Biochemist: How does a protein grip a site where acids, bases and exposed backbone lie among greasy side chains? Burying polar groups costs them their water, so they need new partners. The target is a probable nicotinate-nucleotide adenylyltransferase from Ferroacidibacillus organovorans.

Its sequence: MSIARLGIFGGTFDPPHIGHLLMAEVARETLMLDRVLFIPAAIPPHKAEIAITSGEERAEMVARAIAPYPAFSLSRCELARDGVSYTIDTLREVREQKEYGGARLYLLLGADMLAQFAAWKEAAAIARDATLLAAPREGFELTRLIARVREQIPNADIAPLPMPPLDVSATWLRSRIKEGRRVEWLLPASVLEYVGERGLYR

The starting nanobody, our initial reference: QVQLQESGGGLVQAGGSLRLSCAASGYISRLDTMGWYRQAPGKEREFVAAITYVGSATYADSVKGRFTISRDNAKNTVYLQMNSLKPEDTAVYYCAAFHEDNPELDYWGQGTQVTVSS

Computed backbone of the complex, before any changes:
């Protein structure tokens, strides 16, 4: 029952959508991950006035989105943390859990996030503790981007995910829902049902 | 890769008006909420107003009724109409934009000075 290869997938997931699920599955199959942890982000206190959807609502949507997939699991660890929640803190907390303490960690992020990775809190420590898995994004040339990040953080282990860029974004999806447009192809039906029940994004 | 450029600051007499603009460029498709924060000398940066991509606006209590935020998504620009200005509104005003999926990715402009004389 040991977890040897663990994916870490942080995000706001507001809502979770097919882009998130595809990225997680491509990572799982390519790196033979035993599990991918979906970790809904906490909203920092200084952004409380602009929060769209509560952490609990986002976590419930993730739970519904990943329910069909035994390799995907929800972790509320960032939602339970007070103050600003940084990725380095999440990795350390995961390391302290008995199930994951010996696992090799793989951090999933989009190329747009990777482009700013050197500015993350303790980025070098993150890169020592985890392999970075980069999903392509329109407008980013991954080979050049990876080389640039390695210049900034020598010895960072970074691999591209073998998938096309998928231009579904949560912002675009929320705007379609606000406008009463159809979105059934873009997120799981169970998530869309929850969105309707809660009146989200109206 | 996201750049925010503020404009419209300046000196104005109490009771006057200014309109701030902030144009976003670069990789902006993953941004949603944009807004304004301000910082007076010796004070912490404070929230002023924000607006989501779909137009839902939120204001700090100190500016409600006097300031109006709006956005033009075709130009990727947000505006802050500031009316009935008071000396306590004097500050550097910073445009901010927030990544839809990563709360560690806040983007900030360089700031524009607003000075309200008595």

Structural biologist: All the structures and binding outcomes here are computed, not measured. Numbering runs sequentially along each chain, without an antibody scheme. Changes are always in the nanobody, and the residues contacted are the target's.

Biochemist: Take p.Tyr27Phe with p.Glu100Arg. In CDR1, Tyr27 rests against target Asp112, Arg137 and Phe140; in CDR3, Glu100 hydrogen-bonds to Thr12, Ala170 and Thr171. Is this variant worse at binding than the reference?

Structural biologist: Yes, it is predicted to be far worse. No reliable binding mode emerges, so new contacts cannot be read. Reversing the charge at 100 is a plausible cause, though the missing hydroxyl at 27 could contribute.

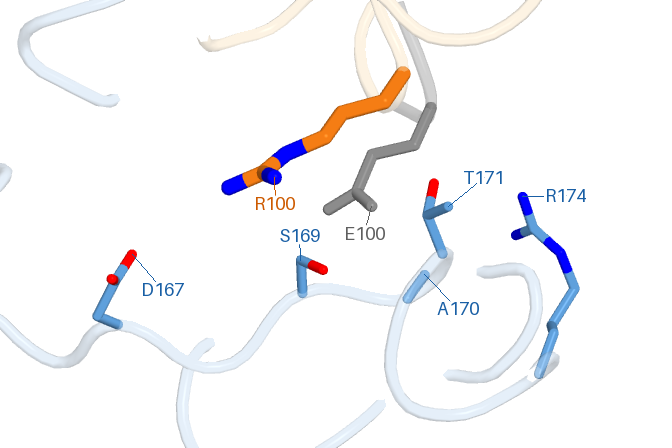
p.Glu100Arg near target Ala170, Thr171 and Arg174, with the old side chain gray, the new one orange and target residues blue. These views use one predicted model apiece and draw its polar contacts as dashes; a bond that most other predictions lack is treated as absent in the text.

Biochemist: Val54 in CDR2 touches target Ser175 and Lys178, while Glu104 in CDR3 hydrogen-bonds to Thr87. How would p.Val54Thr with p.Glu104Ala change engagement?

Structural biologist: Predicted engagement stays about the same. Threonine, shaped like valine, keeps both neighbours, while Ala104 makes no lasting contact. The Thr87 bonds appear dispensable in this setting.

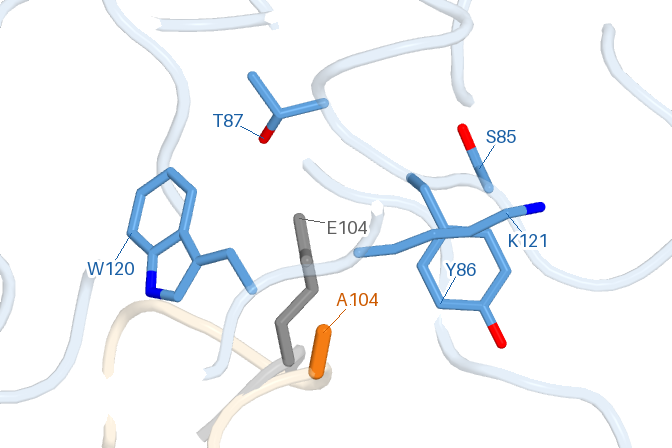
p.Glu104Ala near target Tyr86, Thr87 and Trp120.

Biochemist: In CDR3, Pro103 lies against target Ala41 and Pro44, and Asp106 forms a salt bridge with Lys47. Suppose p.Pro103Asn and p.Asp106Glu were present. Would this be a poorer binder?

Structural biologist: No, about as good in the prediction. Asn103 hydrogen-bonds to Lys47 and the Ala42 backbone, and Glu106 trades the salt bridge for a bond to His46. Gains and losses may cancel.

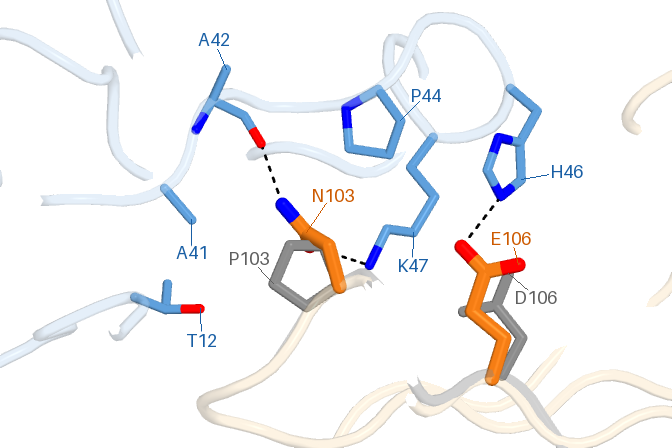
p.Pro103Asn and p.Asp106Glu near target Ala42, His46 and Lys47.

Biochemist: Will p.Glu100Val with p.Pro103Val, replacing the partners of target Thr171 and Pro44 respectively, let the binder engage more strongly?

Structural biologist: No, much less strongly, by prediction. Val103 preserves proline's contacts, but Val100 cannot hydrogen-bond through its side chain and loses Ala170 and Thr171 as bonding partners. Neighbouring Asp101 also loses bonds to the target backbone. That points toward position 100, without isolating it.

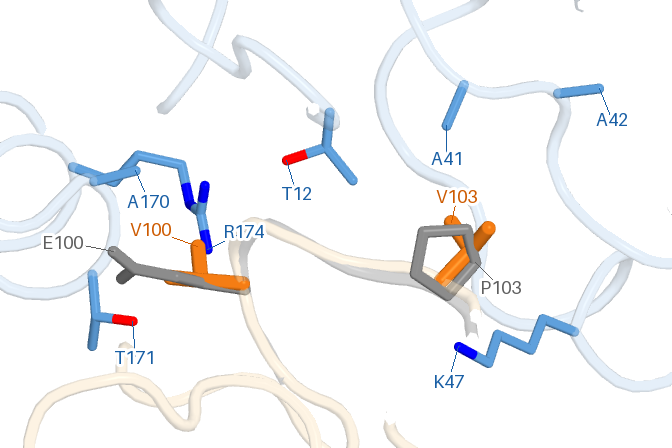
p.Pro103Val and p.Glu100Val near target Ala41, Ala170 and Thr171.

Biochemist: In CDR1, Arg30 bonds to the backbone of target Leu166 and Val168, close to positive Arg137, and Thr33 touches Ile50. Does p.Arg30Lys with p.Thr33Lys bind worse than the reference?

Structural biologist: Yes, the prediction is worse. Lys30 loses the Leu166 bond yet remains near Arg137, and Lys33 still touches Ile50. The binder's Asp101 loses its bonds to Phe13 and His20, so the disturbance may spread into CDR3.

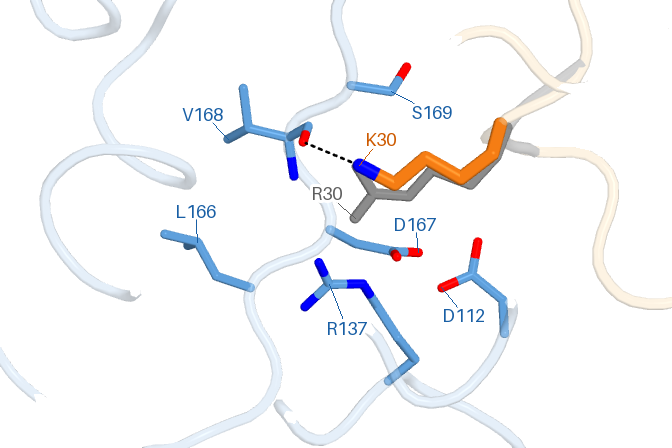
p.Arg30Lys near target Arg137, Leu166 and Val168.

Biochemist: What would p.Arg30Leu with p.Glu100Lys do to engagement? The old residues bond to the target backbone at Val168 and Thr171, respectively.

Structural biologist: They weaken predicted engagement greatly. Leu30 settles against Asp112 and Phe140, while Lys100 only grazes the target. Every poor result involving position 100 removes its carboxylate, suggesting that this spot wants a hydrogen-bond acceptor, although each includes another change.

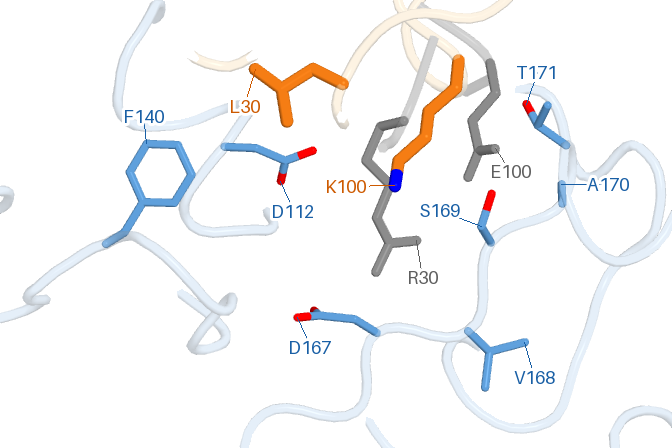
p.Arg30Leu and p.Glu100Lys near target Asp112, Phe140 and Thr171.

Biochemist: Thr52 in CDR2 has no stable contact, and Pro103 sits by target Ala41 and Pro44. With p.Thr52Asp and p.Pro103Lys, would the binder become poorer?

Structural biologist: No, it is predicted to be better, and both changes enter the reference. Asp52 meets Thr171, and Lys103 reaches past Ala41 and Ser85 to form a salt bridge with Glu78. Pairing that acid is an attractive explanation, but other contacts rearrange too: the binder's Tyr53 gains a bond to Ser169, and Arg30 releases the target backbone.

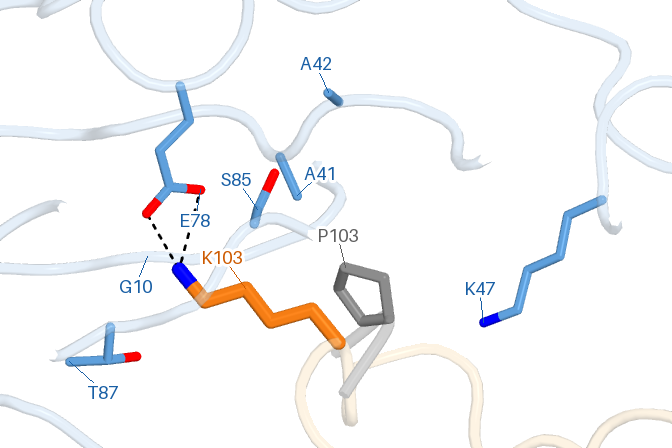
p.Pro103Lys near target Ala41, Glu78 and Ser85.

Biochemist: Tyr53 also touches target Thr171, and Phe98 in CDR3 lies against His46, Lys47 and Ile50. Will p.Tyr53Ser with p.Phe98Trp give stronger engagement?

Structural biologist: No, about the same is expected. Ser53 only brushes Thr171, and Trp98 keeps Lys47 and Ile50. New bonds from the binder's His99 and Tyr107 to Gln116 may offset the losses.

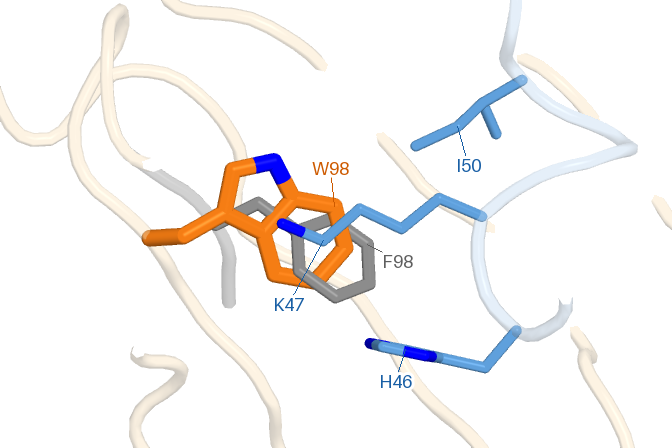
p.Phe98Trp near target His46, Lys47 and Ile50.

Biochemist: Glu104 bonds to target Thr87, and Leu105 contacts Gln116, Ala119 and Trp120. Is the variant with p.Glu104Asp and p.Leu105Tyr worse at binding than the reference?

Structural biologist: No, it is modelled as better and becomes the reference. Asp104 keeps the bonds to Thr87's side chain and backbone, Tyr105 rests on Ala119, and the binder's Asp101 gains contacts with Gly11 and Thr12. A shorter, less flexible acid might seat the loop more snugly, but the tyrosine could matter as much.

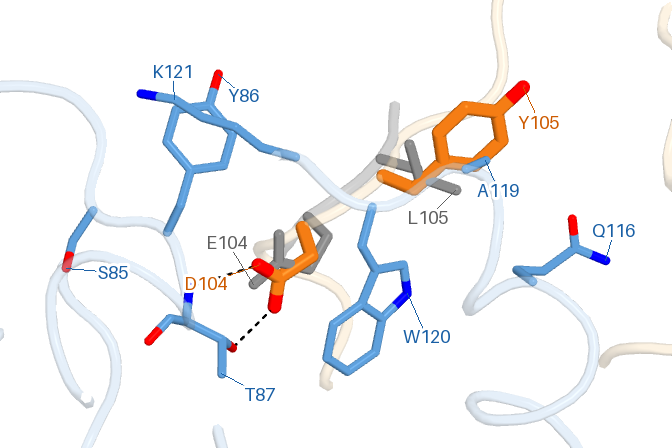
p.Glu104Asp and p.Leu105Tyr near target Thr87, Ala119 and Trp120.

Biochemist: Lys103 now pairs with target Glu78, and Asp104 with Thr87. How would p.Lys103Arg with p.Asp104Leu affect engagement?

Structural biologist: They weaken it in the prediction. Arg103 retains the salt bridge and bonds to Thr87, while Leu104 turns toward Met113 and Gln116, abandoning Thr87. Since alanine was tolerated at 104 earlier, lost bonds may not be the whole explanation; added bulk could count.

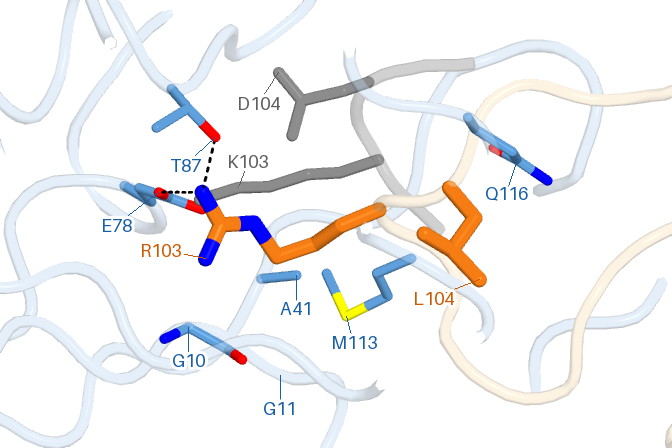
p.Lys103Arg and p.Asp104Leu near target Glu78, Thr87 and Met113.

Biochemist: Arg30 now just skims target Asp167 and Ser169, whereas Asp106 binds His46 and Lys47. Suppose we had p.Arg30Tyr and p.Asp106Ser. A poorer binder?

Structural biologist: Yes, predicted to be poorer. Tyr30 gains a hydrogen bond to Arg137, but Ser106 merely touches His46. Glutamate at 106 also lost the salt bridge, yet bonded to His46 and was tolerated, so losing both polar links may be the cost.

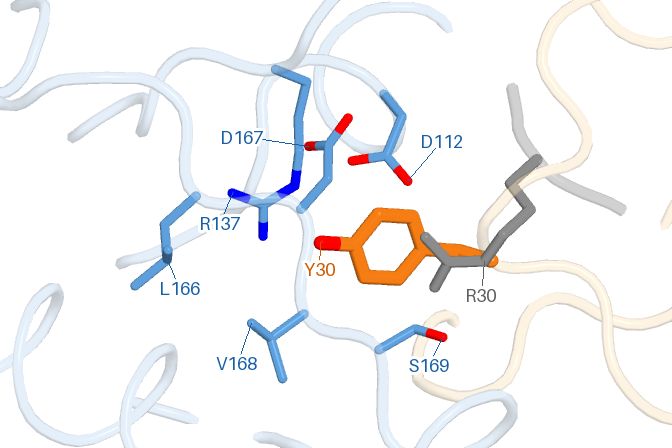
p.Arg30Tyr near target Arg137, Asp167 and Ser169.

Biochemist: Back at the residues facing target Glu78 and Thr87, will p.Lys103Arg with p.Asp104His engage more strongly?

Structural biologist: No, less strongly, as modelled. Arg103 again pairs with Glu78. His104 lies against Tyr86 and Trp120 and bonds to Thr87's side chain, but not its backbone. Both arginine variants also remove Asp104, so arginine cannot be blamed alone.

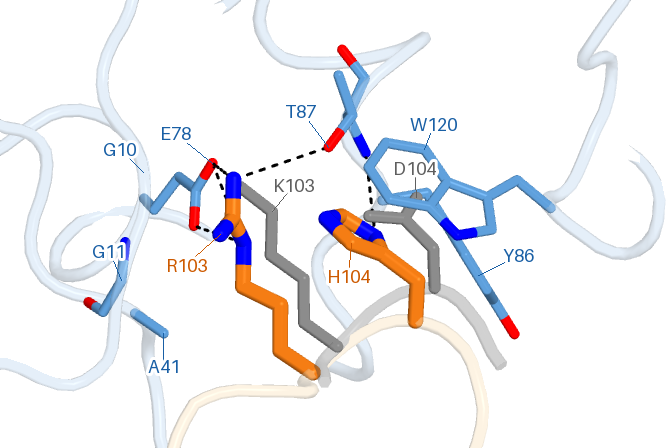
p.Lys103Arg and p.Asp104His near target Glu78, Thr87 and Trp120.

Biochemist: Consider p.Lys103Pro with p.Tyr105Leu, restoring the starting residues where the reference contacts target Glu78 and Ala119. Is binding worse?

Structural biologist: Yes, far worse by prediction. Pro103 returns to Ala41 and Pro44, giving up the salt bridge, and Leu105 touches Gln116. Asp104, although unchanged, loses its bonds to Thr87, suggesting that these adjacent loop residues work as a unit.

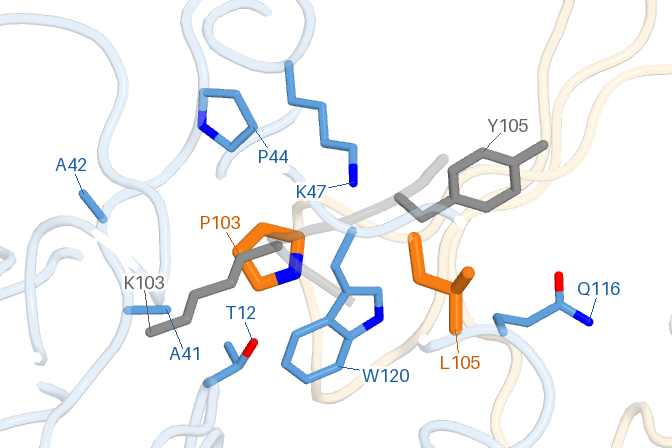
p.Lys103Pro and p.Tyr105Leu near target Ala41, Pro44 and Gln116.

Biochemist: Ser29 in CDR1 hardly reaches target Phe140, and Phe98 covers His46, Lys47 and Ile50. How would engagement respond to p.Ser29Lys with p.Phe98Leu?

Structural biologist: It is predicted to weaken. Lys29 forms salt bridges with Glu138 and Asp167, but Leu98 retains only Lys47. As tryptophan was tolerated at 98, that patch may need a broad aromatic face. New salt bridges can also bring little net gain, because the charges must shed water.

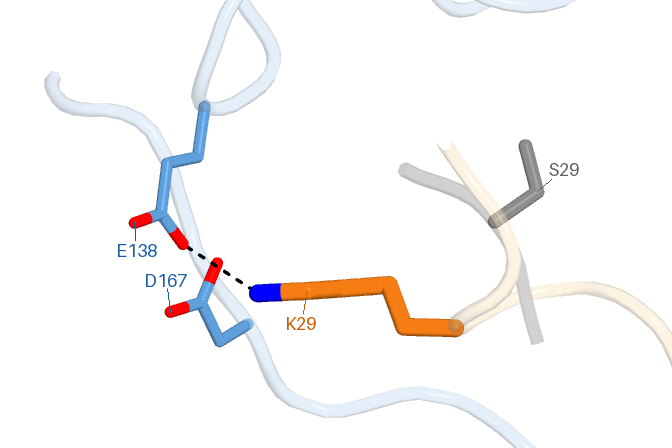
p.Ser29Lys near target Glu138 and Asp167, with the old binder laid onto the new pose.

Biochemist: Thr33 makes only glancing contact with target Ile50, and His99 in CDR3 bonds to Asp112 and touches Met113. Would p.Thr33Tyr with p.His99Tyr make a poorer binder?

Structural biologist: No, a better one is predicted, and the reference takes both. Tyr33 lies on Ile50 and hydrogen-bonds to Arg174; its ring and hydroxyl plausibly suit that mixed surface. Tyr99 rests against Asp112 and Gln116 without histidine's bond, and the binder's Asn102 gains a bond to Gln116. The two contributions cannot be separated.

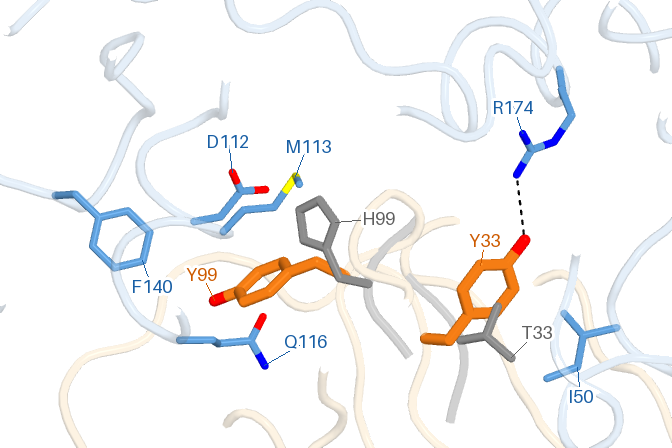
p.His99Tyr and p.Thr33Tyr near target Ile50, Asp112, Gln116 and Arg174.

Biochemist: In this reference Arg30 forms a salt bridge with target Asp167, and Tyr105 touches Gln116 and Ala119. Will p.Arg30Asn with p.Tyr105Trp strengthen engagement?

Structural biologist: No, predicted strength is comparable. Asn30 scarcely contacts Glu138, and Trp105 keeps tyrosine's neighbours. The salt bridge seems expendable, unless the larger ring compensates.

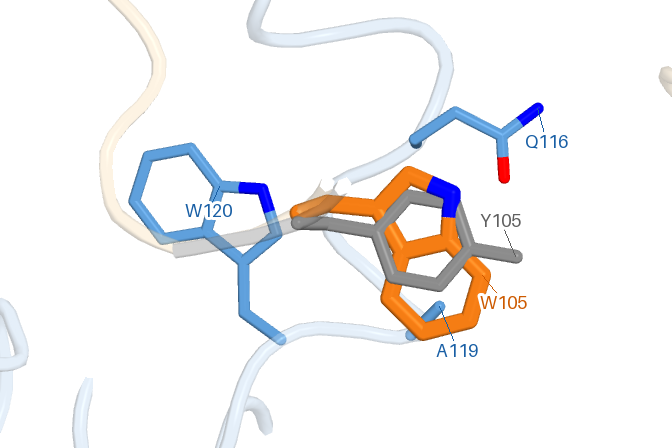
p.Tyr105Trp near target Gln116, Ala119 and Trp120.

Biochemist: Asp52 and Tyr53 both touch target Thr171, and Tyr53 bonds to Ser169. Is p.Asp52Tyr with p.Tyr53Leu worse at binding than the reference?

Structural biologist: Yes, worse in the prediction, and the binder shifts position. Tyr52 reaches the target's Ile50 backbone and Ile52, while Leu53 keeps only Thr171. The binder's Tyr33 loses Arg174, and Arg30 loses Asp167. Serine was tolerated at 53, so the bulky ring at 52 is the likelier, though unproven, cause.

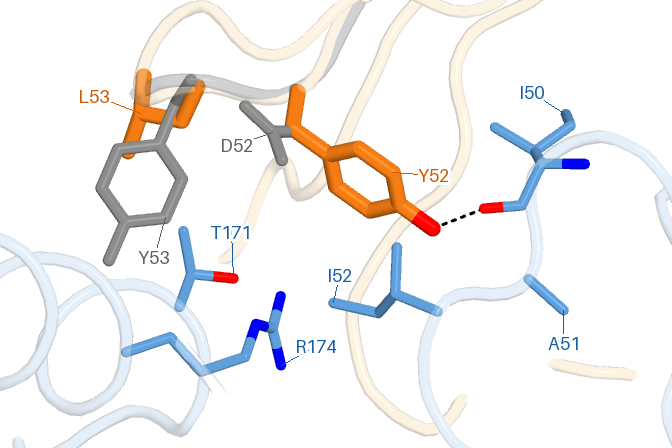
p.Asp52Tyr and p.Tyr53Leu near target Ile50, Ile52 and Thr171, with the old binder laid onto the new pose.

Biochemist: Which design is best overall?

Structural biologist: The one carrying p.Thr33Tyr, p.Thr52Asp, p.His99Tyr, p.Pro103Lys, p.Glu104Asp and p.Leu105Tyr. It is predicted to bind far better than the start, with a confidently modelled interface.

Its sequence: QVQLQESGGGLVQAGGSLRLSCAASGYISRLDYMGWYRQAPGKEREFVAAIDYVGSATYADSVKGRFTISRDNAKNTVYLQMNSLKPEDTAVYYCAAFYEDNKDYDYWGQGTQVTVSS

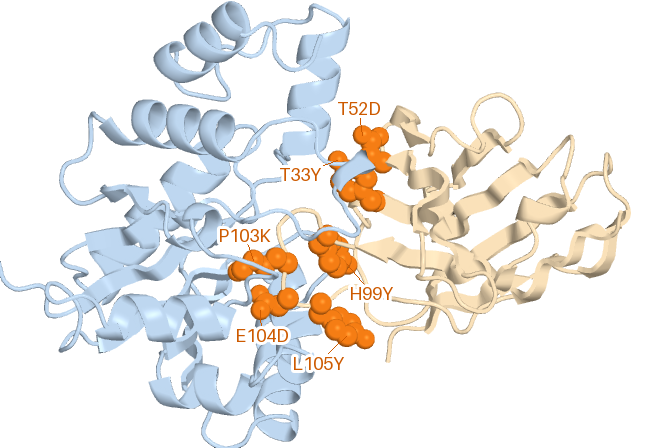
The final complex, with the target pale blue, the binder pale orange and side chains that differ from the start as orange spheres.

Biochemist: So what does this target want from a binder?

Structural biologist: The predictions favor a CDR3 with well-matched polar groups, though paired changes leave individual credit uncertain. Glu100 bonds to target Thr171 and pairs with Arg174, Asp101 bonds to Thr12, Lys103 pairs with Glu78, the short Asp104 holds Thr87, and an acid at 106 meets His46 or Lys47.

Around these they favor aromatic side chains: Tyr33 between target Ile50 and Arg174, a ring at 98 against Lys47 and Ile50, Tyr99 by Asp112, and tyrosine or tryptophan at 105 over Gln116 and Ala119. Positions 30, 53 and 54 accept some smaller or similarly sized polar residues.

They argue against a basic or greasy residue at 100, restoring proline at 103 together with leucine at 105, and bulky replacements at 52 or 104.